The target is a DUF7660 domain-containing protein from Bacillales.

Target sequence: MNTKNIENREEFISFIDELKKDLFANKTEWENLTLEDYLEAIKGWMEDTNSLPSNPNWSTFAEILMSGKFYE

Starting minibinder: STDIPDPILDALADALDEFQAANAPFMAGRQARQRARAAGDPEGAEPSRQDRANSRRFFRALRRVVTLLLFPEYLPNQ

Modelled complex:
């Protein structure tokens, strides 16, 4: 799933729809399968990462959501 | 062309508006603290009261977007 070049709300909603389908189809690839684990993972990732800009855009939002899948 | 029900679409539009609005002040504060940390300034690396309020707003907004789209079983009254 690609977080780059998401330029508007509609593309962001499409990205999330793909992420939802990935959660159903590929649960074994997800580090975090509950709401609380997913949100805690995002929080931890945001504390650790240096990749986030001070002026976020729709691709930034997508990257944040993707971190919930992968980060422990 | 989406299969999202109309009441969810209305709630999602509101949630995305709030999430977008919450992001910029949260990210600006976060970046300022990261810069202070890199400069060896532990006082500047500490979150202010405003930073903590911005963080609560951001994670509240994030939770709502995530619940609506990825974990709708956590919504009240289904």
């Amino acid at each position: 799933m690609n977080t780059k070049n998401i330029e508007n709300r509609e593309e962001f909603i499409s990205f999330i729809d793909e992420l939802k389908k990935d959660l159903f189809a590929n649960k074994t690839e997800w580090e975090n399968l509950t709401l609380e684990d997913y949100l805690e993972a995002i929080k931890g990732w945001m504390e650790d990462t240096n990749s986030l800009p001070s002026n976020p855009n729709w691709s930034t939002f997508a990257e944040i959501l993707m971190s919930g899948k992968f980060y422990e | 062309s989406t299969d999202i029900p109309d009441p969810i679409l209305d709630a999602l539009a509101d949630a995305l508006d709030e999430f977008q609005a919450a992001n910029a002040p949260f990210m600006a504060g976060r970046q300022a603290r990261q810069r202070a940390r890199a400069a060896g300034d532990p006082e500047g690396a500490e979150p202010s009261r405003q930073d903590r309020a911005n963080s609560r707003r951001f994670f509240r907004a994030l939770r709502r977007v995530v619940t609506l789209l990825l974990f709708p079983e956590y919504l009240p009254n289904q």

All structures and effects on binding described here come from a prediction model, not from laboratory measurements.

With the starting design as the reference, what does F19→E in the binder's first helix do? The candidate comes out far behind in the prediction. The binder's F19 rests against target F61, whereas glutamate finds no lasting partner, and binder M27 also loses its contacts with target M46, S54 and I64. A charge probably suits this hydrophobic patch poorly and unsettles the packing nearby.

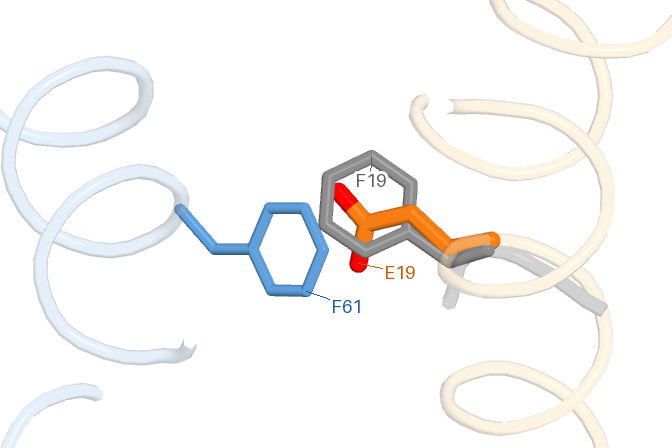
F19→E beside target F61, with the old side chain in gray, the new one in orange and the target residue in blue. Here and below, any dashes link polar atoms that lie close in one sampled model; the description keeps to bonds found in a majority of the models.

How does L62→Y, in the second helix, fare? It is predicted to be strongly deleterious. Leucine sits against target L39 and I42, but with tyrosine the binder cannot be placed reliably. There are no new contacts to interpret, though a larger, polar-tipped ring may simply not fit.

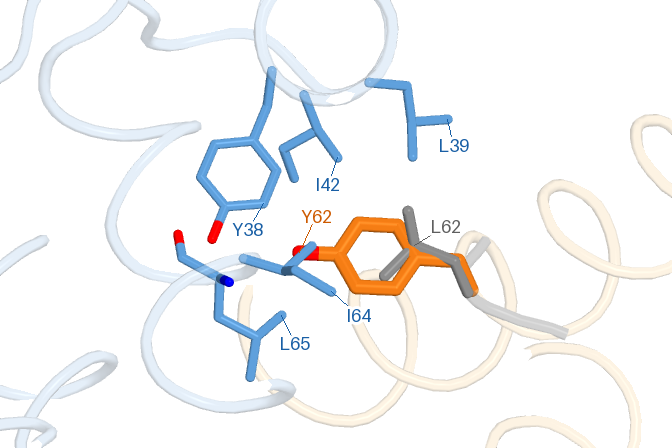
L62→Y with target Y38, L39, I42, I64 and L65.

What follows from A28→Q in the first helix? Predicted affinity is about the same. Alanine only grazes target S54, while glutamine lies against it and hydrogen-bonds to target N55; meanwhile, binder R30 loses contact with target L52. A new hydrogen bond may gain little when its partners could otherwise bond to water.

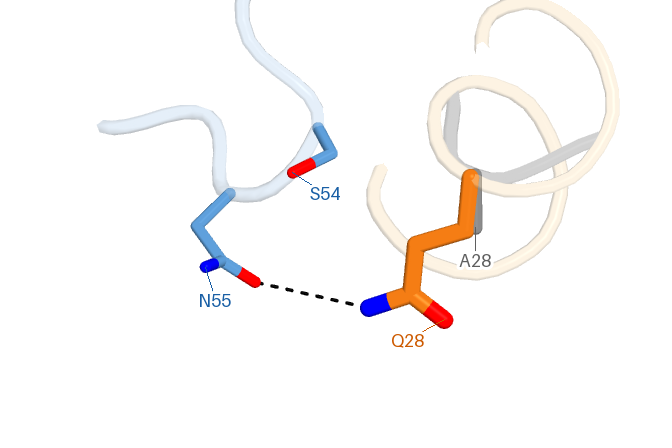
A28→Q near target S54 and N55.

Does N23→Q, also in the first helix, make a difference? The change is predicted to be neutral. Asparagine touches target P56 and F61, and the longer amide keeps only F61, while binder F59 picks up target M46. The loss and the gain may offset each other.

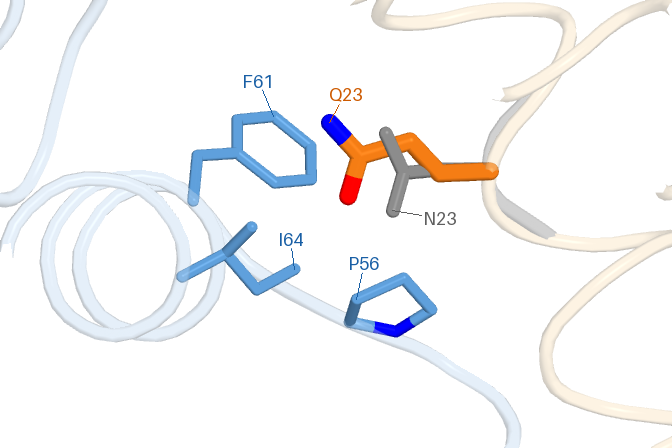
N23→Q with target P56, F61 and I64.

How does Q20→Y in the same helix compare? It scores level with the reference. Both side chains lie against target W58 and F61, so the ring reaches no new partner, and its aromatic character appears to add little.

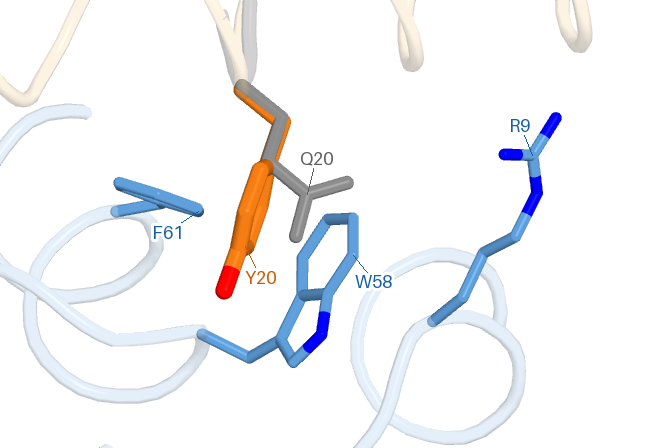
Q20→Y alongside target R9, W58 and F61.

What about M27→L, farther along that helix? The calculation has no clear preference. Methionine spans target M46, L52, S54, P56 and I64, of which leucine retains L52 and P56. Binder F58 gains target I64, while binder N23 and R30 lose target P56 and L52, respectively. Methionine's full reach seems dispensable.

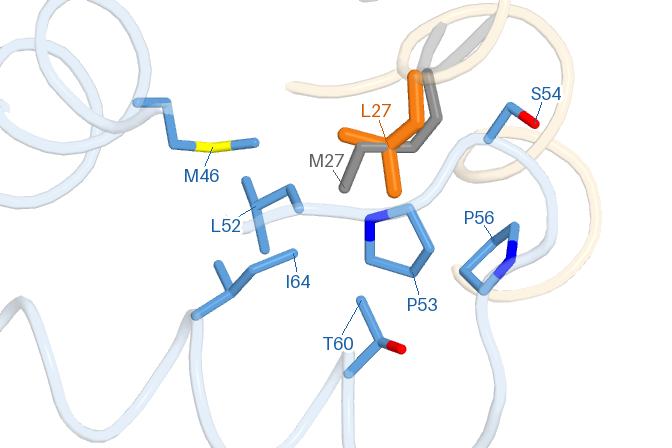
M27→L among target residues including M46, L52, S54, P56 and I64.

What is the effect of Y74→R in the binder's C-terminal loop? The candidate comes out even in the prediction. Arginine preserves tyrosine's contact with target L35 and adds a salt bridge to target E36, but binder Q34 loses its hydrogen bond to the backbone of target T49. Binder R63 already pairs with E36 in the reference, which may limit the value of another positive charge.

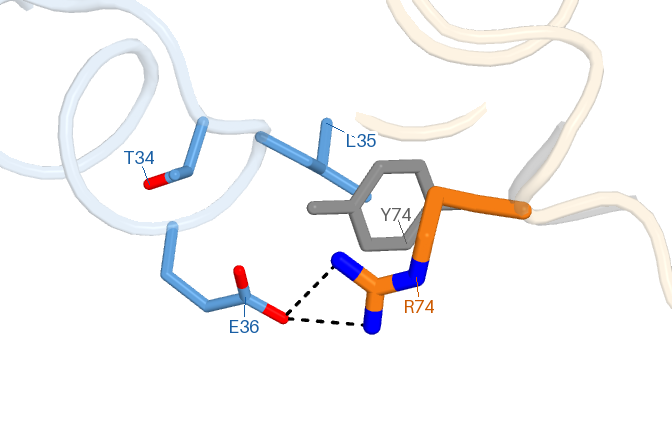
Y74→R beside target T34, L35 and E36.

Where does F71→L, in the same loop, rank? It scores below the reference, which is still the starting design. Phenylalanine nestles among target L23, L33, T34, L35 and Y38, whereas leucine holds no stable contact. Binder M27 and R30 also lose target S54 and L52, respectively. Being hydrophobic is apparently not enough here without the breadth of the ring.

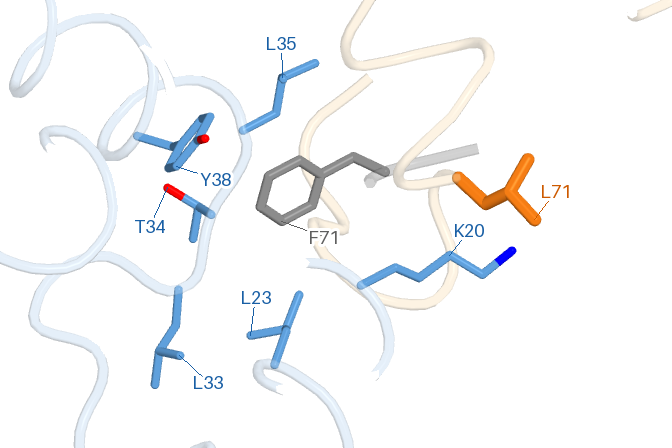
F71→L with target K20, L23, L33, T34, L35 and Y38.

What happens with L69→T, near the end of the second helix? Predicted affinity is much higher, and this candidate becomes the reference. Threonine touches target I16 just as leucine does, and the binder's T2 now meets target D17. The smaller side chain might let the binder's N-terminus settle against the target, but the contacts do not account for so large an effect.

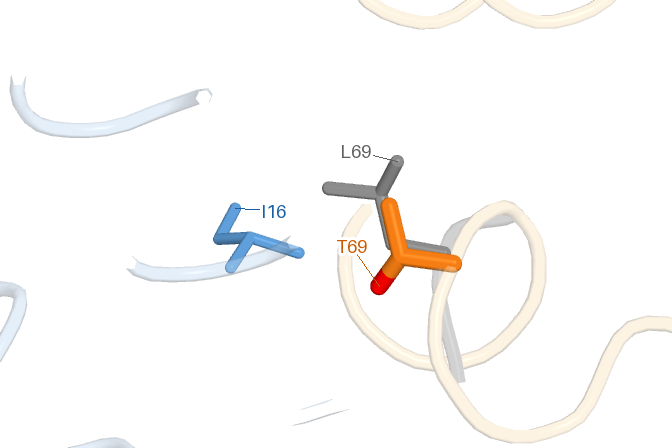
L69→T next to target I16.

With T69 carried forward, what does I4→K in the N-terminal loop do? It is predicted to be neutral. Isoleucine merely brushes target I13, D17 and K20, and lysine makes no persistent contact. Binder T2 also loses target D17, which suggests that this contact alone does not explain the predicted benefit of T69.

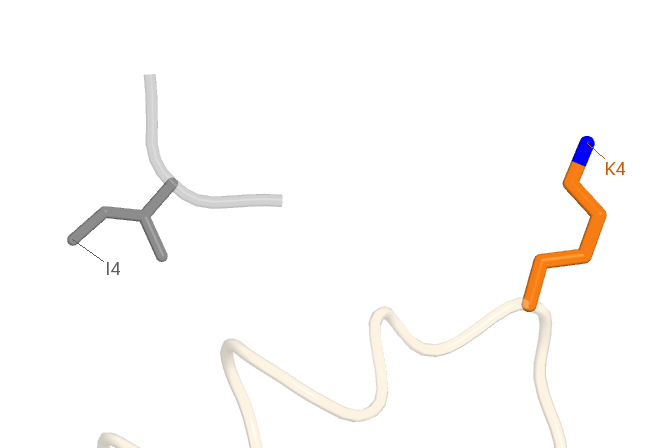
I4→K, with the old binder laid onto the new pose and no target residue near enough to draw.

How does F71→E in the C-terminal loop fare? The calculation disfavors it. Of the ring's partners on the target, glutamate keeps only L35. Binder I4, V66 and E73 gain contacts with target D17, L35 and K20, respectively, without making up the difference. Since leucine also falls behind here, losing the ring is a likelier common cause than charge.

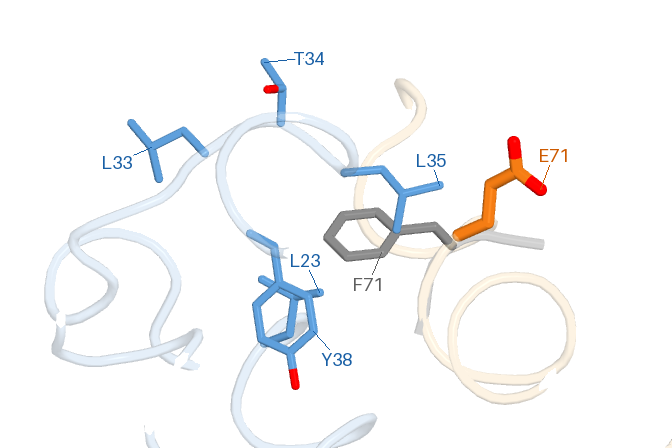
F71→E with target L23, L33, T34, L35 and Y38.

Does A28→N in the first helix shift the prediction? The candidate scores about the same as the reference. Like alanine, asparagine only skims target S54, although binder I4 and L12 gain contacts with target D17 and I13, respectively. Together with the glutamine result, this suggests a tolerant position at the rim of the interface.

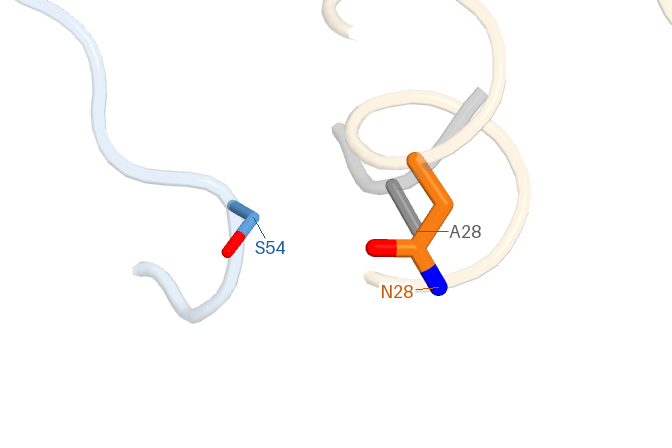
A28→N near target S54.

What comes of Q31→F, a turn farther along? Predicted affinity is essentially unchanged. Both residues lie against target S54, a small polar residue that probably offers a ring little surface to bury.

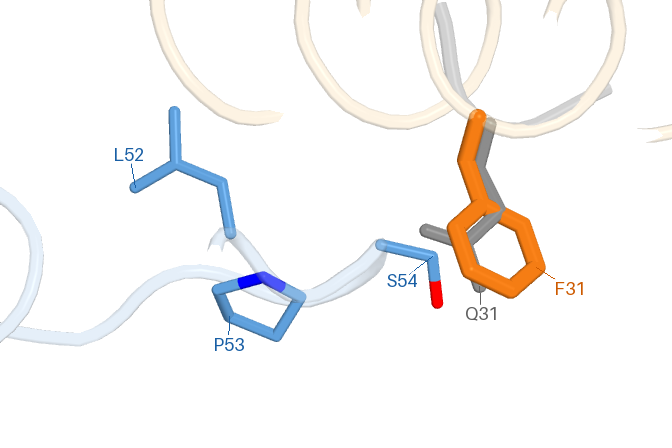
Q31→F beside target L52, P53 and S54.

How does L62→P in the second helix compare? It scores far below the reference. Leucine's packing against target L39 and I42 gives way to a complex with no dependable arrangement. Proline lacks the backbone hydrogen-bond donor a helix needs and may distort it. With tyrosine also far behind, the site seems to demand a close fit as well as an intact helix.

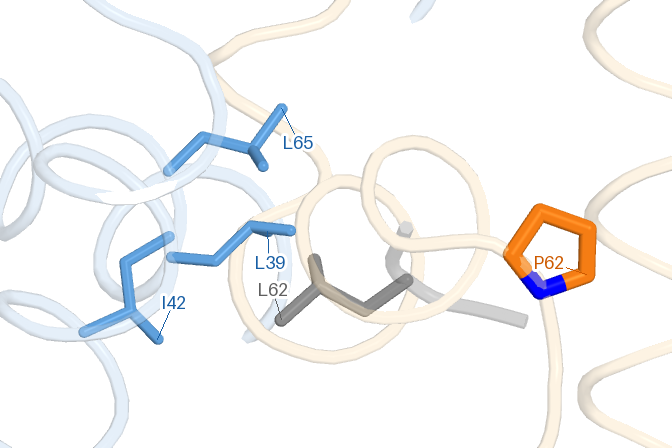
L62→P laid onto the earlier design's pose, with target L39, I42 and L65.

What does N23→Y do in the first helix? It comes out ahead in the prediction, giving a new reference that carries L69→T + N23→Y. Tyrosine keeps asparagine's contacts with target P56 and F61, adds T60 and I64, and hydrogen-bonds to the backbone of target P53. Binder F26 and M27 lose target M46 and P56, respectively. The ring plausibly fills hydrophobic space while its hydroxyl reaches a polar partner, a combination that neither asparagine nor glutamine offers.

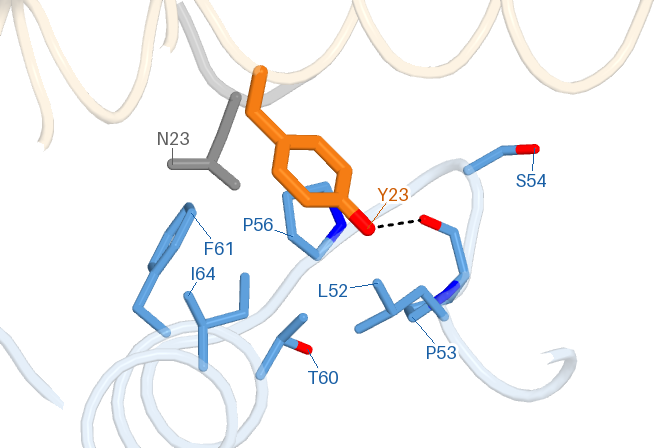
N23→Y among target residues including P53, P56, T60, F61 and I64.

Against this reference, where does F59→W in the second helix stand? It is neither favored nor disfavored by the calculation. Tryptophan keeps phenylalanine's contact with target K43 and extends to I42 and M46. Binder V66 gains target L35, but binder L62 loses target L39, so the larger ring may redistribute packing more than improve it.

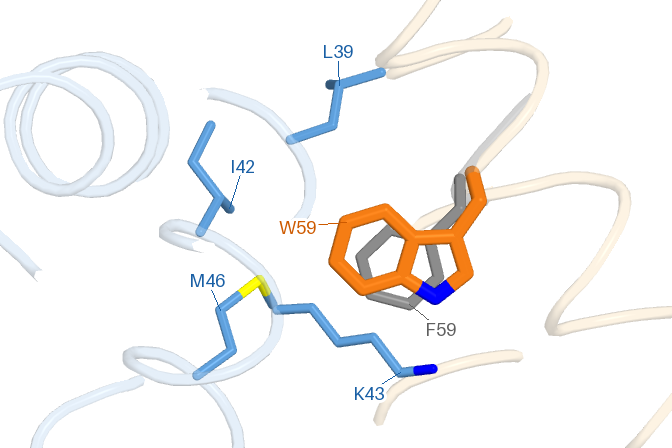
F59→W with target L39, I42, K43 and M46.

What is the effect of A13→Q, early in the first helix? The prediction puts it level with the reference. This position already hydrogen-bonds to target R9 through the backbone, and glutamine adds a side-chain bond to the same residue. Holding a flexible side chain in place may cost about as much as that bond returns.

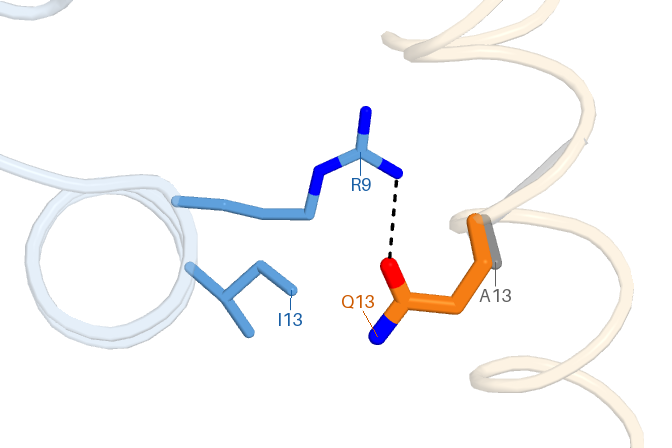
A13→Q near target R9 and I13.

How does Q20→I in the first helix fare? It is predicted to be neutral. Isoleucine takes over glutamine's contacts with target W58 and F61, while the backbone hydrogen bond between binder A13 and target R9 disappears. Amide, aromatic and branched side chains all seem able to cover this spot.

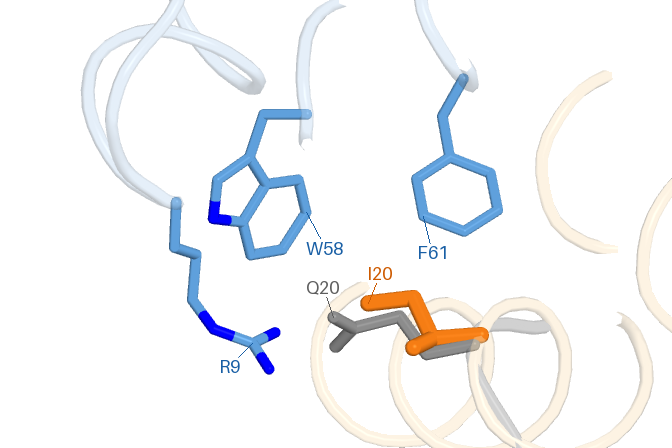
Q20→I alongside target R9, W58 and F61.

The best candidate overall carries L69→T + N23→Y. It comes out far ahead of the starting design in the prediction, and its interface is modelled with confidence.

Final sequence: STDIPDPILDALADALDEFQAAYAPFMAGRQARQRARAAGDPEGAEPSRQDRANSRRFFRALRRVVTLTLFPEYLPNQ

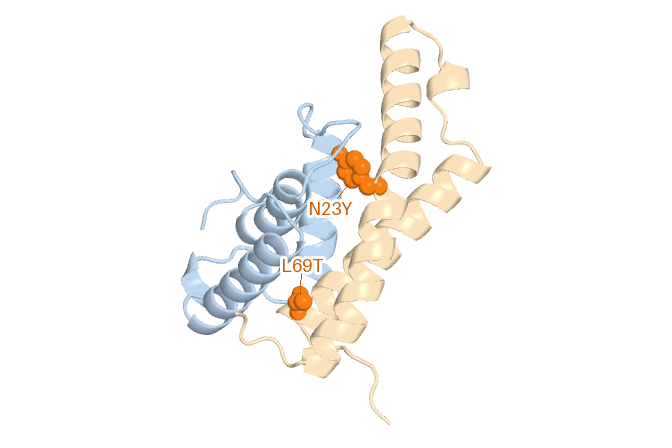
The whole final complex, with the target in pale blue, the binder in pale orange and the side chains from L69→T + N23→Y as orange spheres.

Against this target, the predictions favor a closely fitted, largely hydrophobic face. On the binder's first helix, that means phenylalanine at 19 against target F61, and tyrosine at 23 to cover target P56, T60, F61 and I64 while bonding to the P53 backbone. On the second helix, they favor leucine at 62 against target L39 and I42, and threonine over leucine at 69 beside target I16, for reasons that remain unclear. In the following loop, they favor phenylalanine at 71, in the patch around target L23, L35 and Y38. Salt bridges from binder D17 to target R9 and from binder R63 to target E36 accompany this packing, though no candidate tests them.

Binder positions 4, 13, 20, 27, 28, 31, 59 and 74 tolerate the changes tried, and extra hydrogen bonds, charge or bulk there bring no clear predicted gain. The changes the calculation disfavors are a negative charge at 19, tyrosine or proline at 62, and loss of the aromatic ring at 71.